A stretch of helices and the strands beside it form the surface that this minibinder covers on its target, an HU domain-containing protein from Bacteroides. The middle of the patch is largely hydrophobic, with charged and polar side chains along its rim, and the 69-residue binder lays two helices across it. All structures and binding effects described here are computed, and none has been measured.

Target sequence: MAKYVVRTKKSVMGNREKGLYYGVPVGSGVIDLDYIAAEASVRSSLPPEDVIAAVGTVARLMRKHLAMGDSVTLPGLGIFTVSASSEGCQTPEECTPAKVKPMRVCYRANPEMRRVLAEIKYEKRERHRSGVAAVQ

Starting binder sequence: SFMSAKEIALALIRLFQMFIEMEEKLLEEAKKNGDKKKEKETEAEIEFLKKMVEKFQKGLRKIEEQENS

Modelled complex:
Amino acid sequence: MAKYVVRTKKSVMGNREKGLYYGVPVGSGVIDLDYIAAEASVRSSLPPEDVIAAVGTVARLMRKHLAMGDSVTLPGLGIFTVSASSEGCQTPEECTPAKVKPMRVCYRANPEMRRVLAEIKYEKRERHRSGVAAVQ
Amino acid sequence: SFMSAKEIALALIRLFQMFIEMEEKLLEEAKKNGDKKKEKETEAEIEFLKKMVEKFQKGLRKIEEQENS
Repeated sequence: MAKYVVRTKKSVMGNREKGLYYGVPVGSGVIDLDYIAAEASVRSSLPPEDVIAAVGTVARLMRKHLAMGDSVTLPGLGIFTVSASSEGCQTPEECTPAKVKPMRVCYRANPEMRRVLAEIKYEKRERHRSGVAAVQ
Repeated sequence: SFMSAKEIALALIRLFQMFIEMEEKLLEEAKKNGDKKKEKETEAEIEFLKKMVEKFQKGLRKIEEQENS
């Protein structure tokens, strides 16, 4: 169950005027590749090290092909691209390679990944101020 | 589970087959350009990727056998 806390949206000086209370998602933890690899291997013939090698290979090939200007589509995930920007030039000859700068690696989730949005359930994290009275 | 081990294996097979296709295009370009170093490197990459697909396919068959037993 995913968690959230309640926060106010403040102005520059902490003024909550015109602001409302909002639910803010909070992270419950971080899982790593070792955990994923162990889980993926449970009912398969793939040992965890082969899962790790597969993910590493995907990451390497994604970097290679993104650097070549390709987009990379990953089934079940979506599309990865690089966005770039360029200065304006007065003539085509002035539009040299140095004018084109890569800016971001971009990700667009496909429908399968976006389905998480319909499945996620949020639960308010029960946080109360500390036992300040107990401290006293 | 929403993402079974079977679904993961299928996704990996499809993904690595996609990379094989992309690498095969690079191989043809390397042959056309006479770039022997890139040709050798790309051939080795394709061979590695095909071996990984074979591993995933074997894993998928084993998962399917367990589900049916």

Each step makes one or more changes to the binder and is compared with the current lead, the best design up to that point.

Problem: Phe48, on the binder's second helix, rests against target Thr57. What does adding a hydroxyl through F48Y do?

Solution: The variant scores level with the starting design, which remains the lead. Tyr48 keeps the contact and adds a hydrogen bond to Thr57, perhaps merely replacing bonds that both groups would make with water.

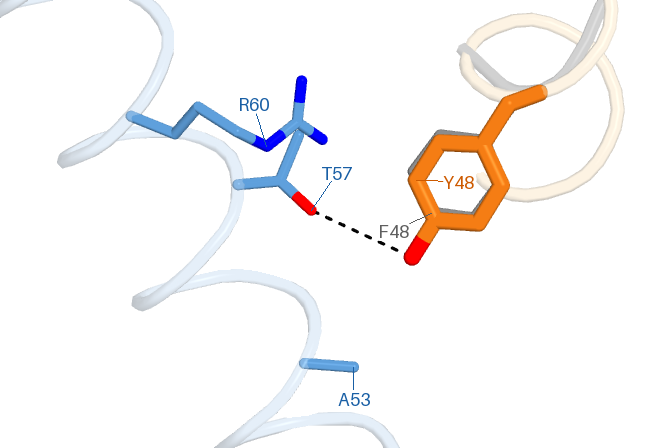
F48Y beside target Ala53, Thr57 and Arg60, with the old side chain gray, the new one orange and target residues blue. In every panel, a dashed line is a polar contact in that particular model; the description keeps to bonds found in a majority of the models.

Problem: Met18, on the binder's first helix, only grazes target Val72 and Thr73. How does trimming it with M18A fare?

Solution: It is predicted to diminish binding, and the variant has no reliable placement on the target. Such light contacts do not readily explain the loss. Met18 stays.

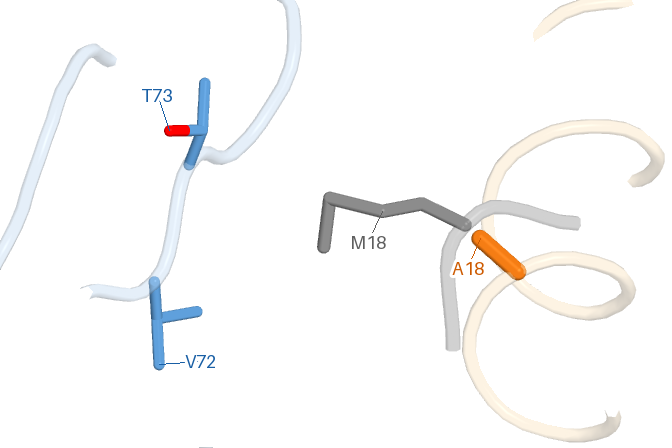
M18A near target Val72 and Thr73.

Problem: Binder Arg61, on the second helix, has no lasting contact with the target. Does R61K matter?

Solution: Predicted binding is essentially unchanged, so the lead stands. Lys61 preserves the positive charge and likewise finds no steady partner.

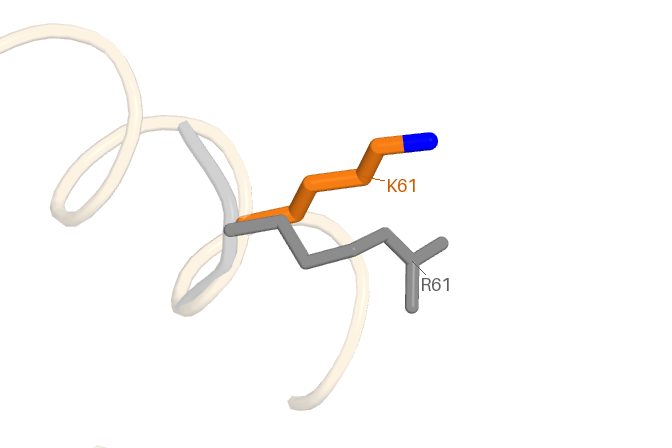
R61K, with the old binder laid onto the new pose and no target residue close enough to draw.

Problem: F2H alters a binder loop residue with no steady target contact. Alongside it, E45Q neutralizes a second-helix glutamate that forms a salt bridge with target Arg60 and leans on Leu61. What is their joint effect?

Solution: The pair scores below the current lead and is dropped. No dependable pose emerges. Losing the salt bridge is a plausible cause, though this step cannot separate the two changes.

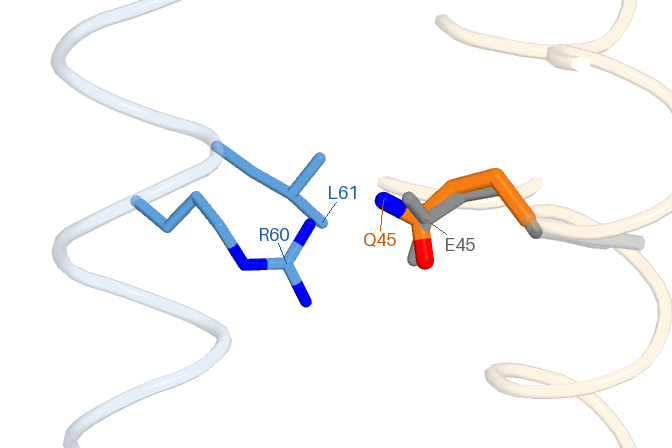
E45Q beside target Arg60 and Leu61.

Problem: Binder Phe19, on the first helix, sits against target Leu61, His65 and Val72, while binder Ile63, on the second, meets target Ser44. What follows from F19D with I63Y?

Solution: Together they are predicted to diminish binding, and neither is kept. The binder's position becomes uncertain. Burying a carboxylate among hydrophobic side chains is usually costly, but Tyr63 may share the blame.

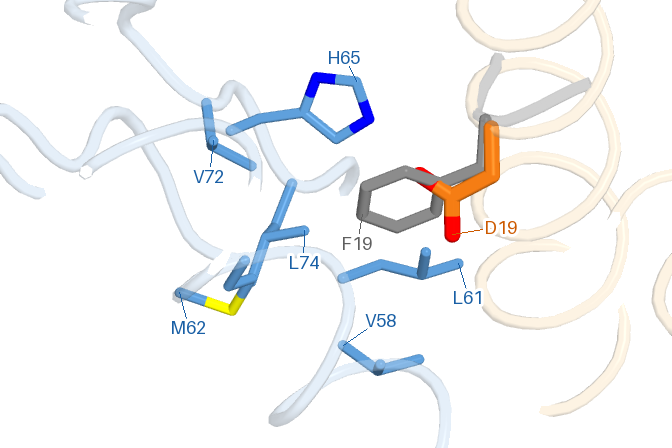
F19D, with the variant laid onto the earlier design's pose, among target Val58, Leu61, Met62, His65, Val72 and Leu74.

Problem: Phe56, on the binder's second helix, touches target Leu46 and Ala54. How does F56Y compare?

Solution: It scores about the same and is not adopted. Tyr56 keeps only the Leu46 contact, and binder Met52 loses target Ala54. Meanwhile, target Arg43 gains a contact with binder Phe2 and a backbone hydrogen bond with binder Ala5, so gains and losses may cancel.

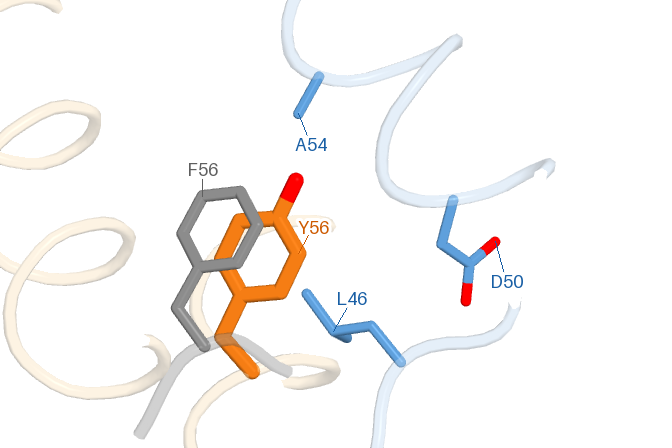
F56Y near target Leu46, Asp50 and Ala54.

Problem: Binder Phe2 lies in a loop without a regular partner on the target. What happens with F2M?

Solution: The two designs score alike, and Phe2 remains. Met2 merely brushes target Arg43, suggesting that this end of the chain contributes little.

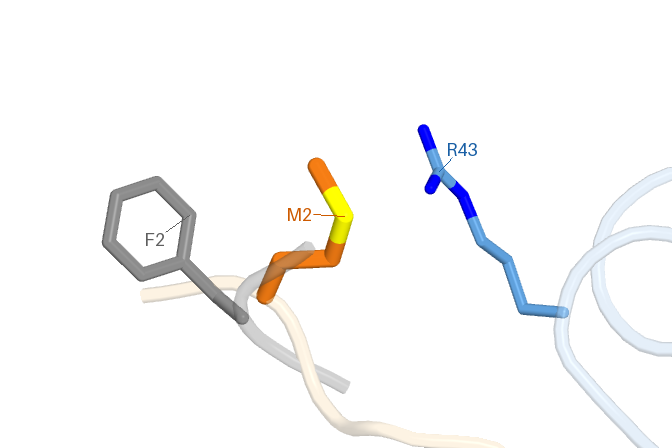
F2M near target Arg43, with the old binder laid onto the new pose.

Problem: Phe16, on the binder's first helix, covers target Ala54, Thr57 and Val58. What does F16T do to predicted binding?

Solution: It diminishes it, and the change is set aside. The variant cannot be placed with confidence. Threonine is small and partly polar, and probably covers this mostly hydrophobic patch poorly.

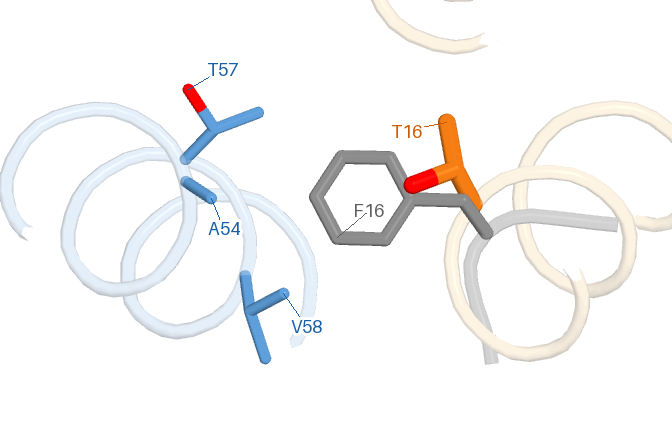
F16T facing target Ala54, Thr57 and Val58.

Problem: F19I exchanges the binder ring that meets target Leu61, His65 and Val72 for a branched hydrophobic side chain. Where does it score?

Solution: Below the current lead, with no trustworthy pose, so Phe19 is retained. Hydrophobicity alone seems insufficient here, and the site may need the reach and flat face of an aromatic ring.

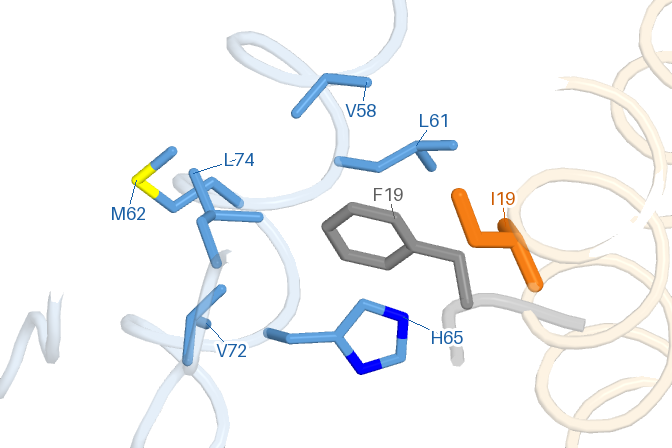
F19I among target Val58, Leu61, Met62, His65, Val72 and Leu74.

Problem: Binder Ala9, on the first helix, makes no steady target contact, and binder Phe56 lies against target Leu46 and Ala54. What comes of combining A9L and F56L?

Solution: The pair scores far above the starting design and becomes the current lead. Leu9 now presses against Leu46, which Leu56 only skims. The first helix seems to take over a hydrophobic contact from the second, although this step alone cannot divide the credit.

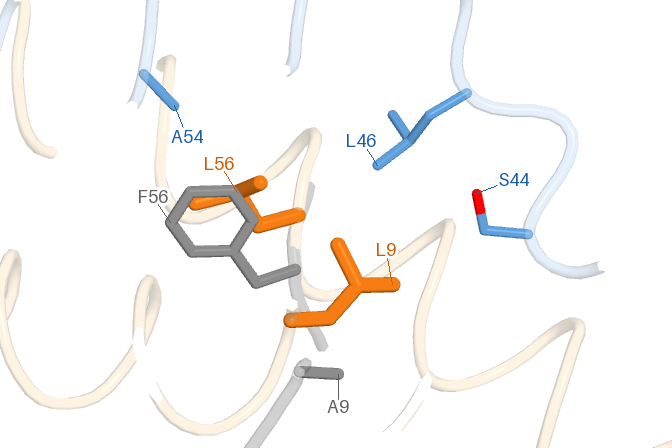
F56L and A9L around target Ser44, Leu46 and Ala54.

Problem: Binder Leu9 now rests on target Leu46. How does the design respond to L9S?

Solution: The change is predicted to diminish binding sharply, and Leu9 stays. No convincing pose is found. A short, polar serine probably cannot cover Leu46, and it also favors a helix less than leucine does.

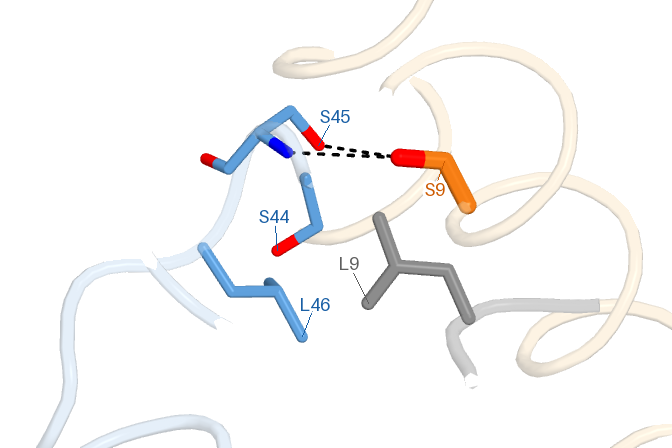
L9S near target Ser44, Ser45 and Leu46.

Problem: Ala11, on the binder's first helix, has no consistent contact with the target. What is the effect of A11F?

Solution: It is predicted to boost binding and is carried forward. Phe11 reaches target Leu77, apparently extending the hydrophobic interface onto the strands. The gain comes even though binder Leu9 loses its contact with target Leu46.

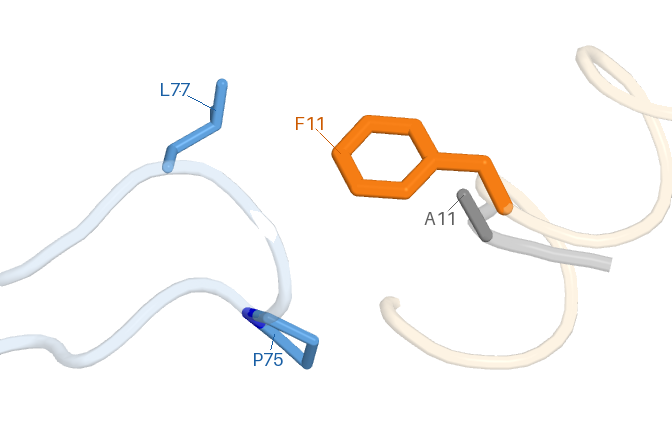
A11F beside target Pro75 and Leu77.

Problem: Binder Met22, on the first helix, lies against target His65. How does M22H fare?

Solution: It scores below the current lead and is discarded. His22 still touches His65 and adds a hydrogen bond to it, but binder Phe19, Leu26 and Glu45 lose their packing against target Met62, His65 and Leu61, respectively. The new bond may not repay the loosening around it.

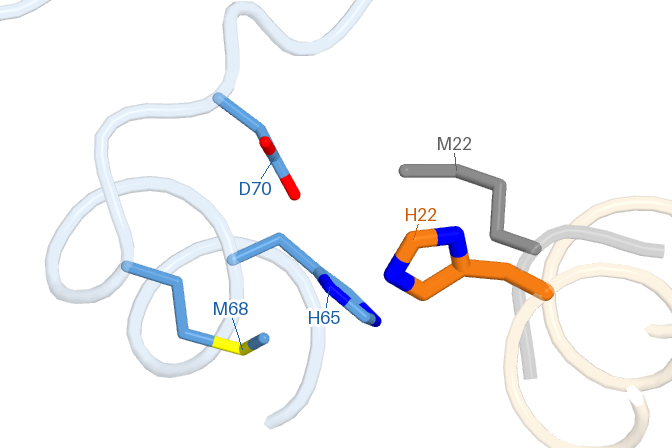
M22H near target His65, Met68 and Asp70.

Problem: Leu15, on the binder's first helix, nestles against target Val58, Leu74 and Pro75. What happens when L15S puts a small polar residue there?

Solution: The variant scores above the current lead and replaces it. Ser15 hardly reaches those residues, but binder Leu9 regains target Leu46, binder Phe11 adds target Pro75, and binder Leu12 meets target Ala54. Removing bulk may let the whole helix settle more closely.

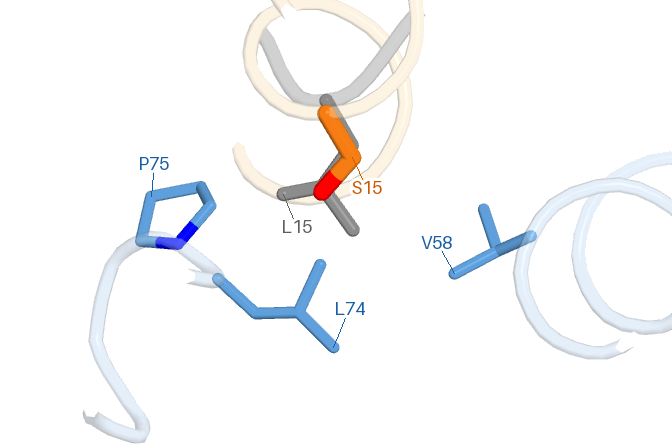
L15S facing target Val58, Leu74 and Pro75.

Problem: Binder Phe11 contacts target Leu74, Pro75 and Leu77. Farther along the same helix, Glu23 forms a salt bridge with target Lys64 and a hydrogen bond to His65. What do F11Y and E23Q do together?

Solution: They are predicted to diminish binding, so both are left behind. Tyr11 touches target Pro75, Gly76 and Glu112, hydrogen bonding to the last, and leaves the two leucines. Gln23 hydrogen bonds to Lys64 and His65 but lacks the charge for a salt bridge. Either loss could be responsible.

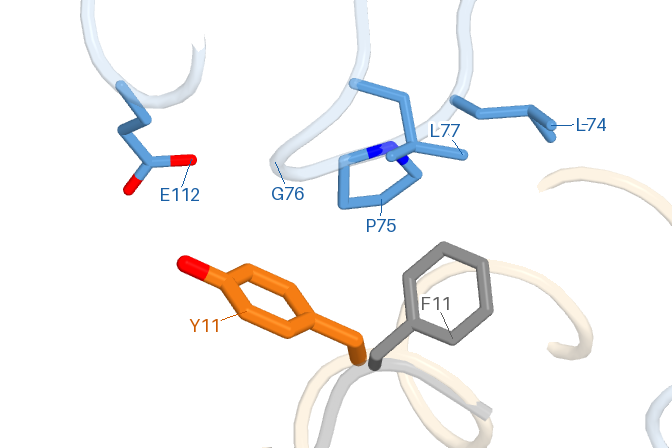
F11Y among target Leu74, Pro75, Gly76, Leu77 and Glu112.

Problem: Binder Phe19 is now surrounded by target Val58, Leu61, Met62, His65, Val72 and Leu74. How does F19Y compare?

Solution: It scores on a par with the current lead, which keeps Phe19. Tyr19 holds the same contacts and adds hydrogen bonds to the backbone of Val58 and Met62. The ring appears to be what counts, with the new bonds perhaps just offsetting the cost of burying a hydroxyl.

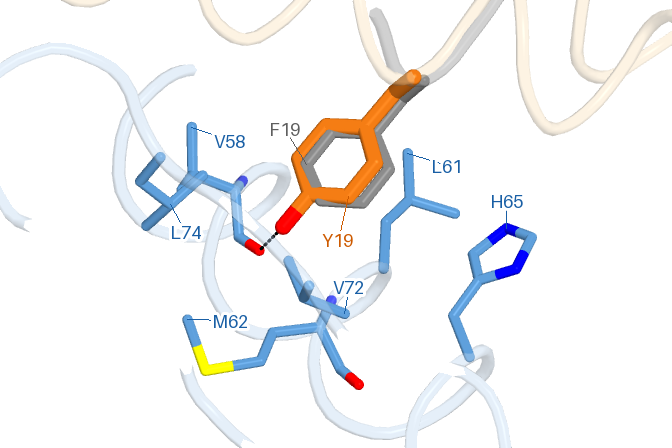
F19Y among target Val58, Leu61, Met62, His65, Val72 and Leu74.

Problem: L9A restores the starting alanine where binder Leu9 touches target Leu46. What does it do in the present design?

Solution: The reversal scores below the current lead and is not kept. Ala9 has no steady contact, binder Phe48 and Ile63 lose target Thr57 and Arg43, respectively, and binder Lys62 loses its hydrogen bond to target Ser45. Since Leu56 is unchanged, Leu9 appears to help in its own right, possibly by steadying both helices on the target.

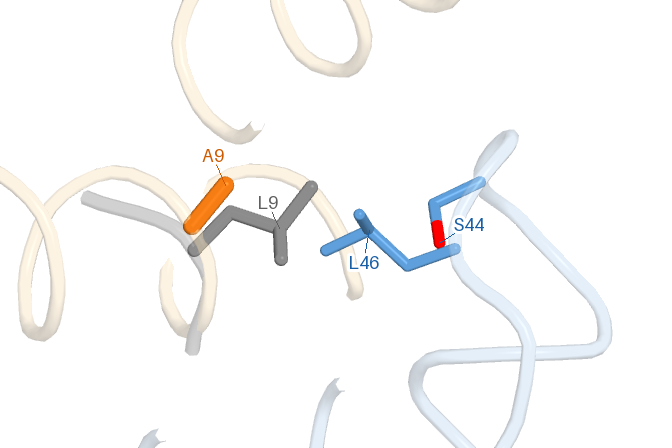
L9A near target Ser44 and Leu46.

Problem: Binder Glu23 pairs with the charge of target Lys64 and hydrogen bonds to His65. What results from E23F?

Solution: This change is predicted to diminish binding, and Glu23 stays. Phe23 leans on target Leu61 in place of those polar links. Binder Ser4 gains a hydrogen bond to target Glu39, but binder Phe19 loses target Met62 and Val72, and binder Met22 loses target Asp70. This part of the rim seems to prefer a negative charge.

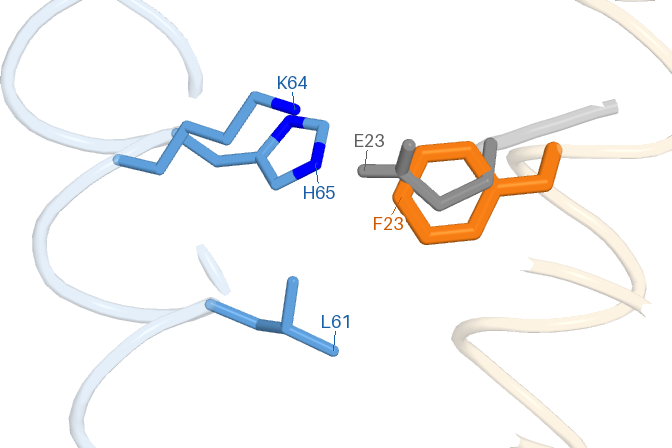
E23F beside target Leu61, Lys64 and His65.

Problem: Binder Phe16 spans target Ala54, Thr57 and Val58, and binder Met18 now rests on target Thr73. How do F16I and M18T fare as a pair?

Solution: Predicted binding holds about steady, and the lead is unchanged. Ile16 keeps only Val58, while Thr18 grazes Thr73 and Pro75. Binder Ser15, Met52 and Leu56 pick up target Val58, Thr57 and Ala54, respectively, as binder Phe11, Glu45 and Phe48 give up target Pro75, Leu61 and Thr57. Neighbors may be compensating for the smaller side chains.

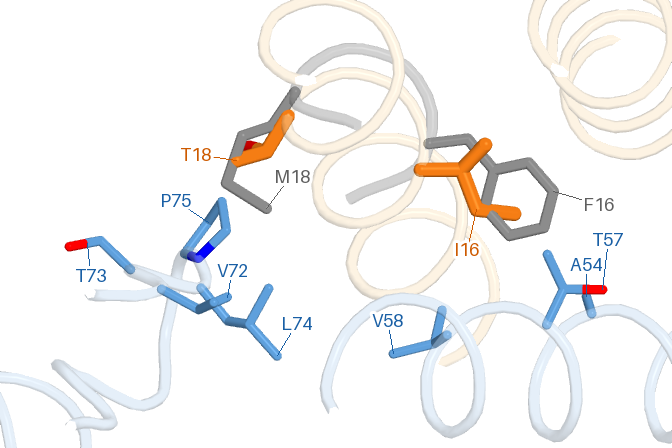
F16I and M18T with target Ala54, Thr57, Val58, Val72, Thr73, Leu74 and Pro75.

The best design overall carries A9L, A11F, L15S and F56L. It scores far above the start, and its interface is predicted with confidence.

Final binder sequence: SFMSAKEILLFLIRSFQMFIEMEEKLLEEAKKNGDKKKEKETEAEIEFLKKMVEKLQKGLRKIEEQENS

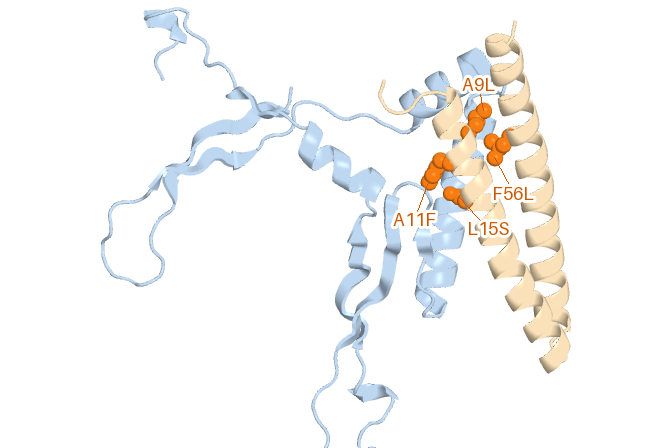
The whole final complex, with the target pale blue, the binder pale orange and side chains that differ from the start as orange spheres.

Against this target, the predictions favor a binder whose first helix supplies a long hydrophobic face. That means leucine at position 9 for target Leu46, phenylalanine at 11 for target Leu74, Pro75 and Leu77, and an aromatic ring at 19 for the pocket around target Leu61 and Val72. Binder position 16 seems to need a hydrophobic side chain, with isoleucine tolerated in the one pairing tried. Methionine serves well at 18 and 22, while at 15 a small serine is favored over leucine.

At the rim, the predictions favor keeping complementary charges: binder Glu23 for target Lys64 and, less certainly, binder Glu45 for target Arg60. They argue against small residues at binder position 9, threonine at 16, alanine at 18, a nonaromatic residue at 19, histidine at 22 and phenylalanine at 23. Extra hydrogen bonds from tyrosine at 19 or 48 bring no predicted gain, so a close fit along the whole helix appears to matter more than any one added polar contact.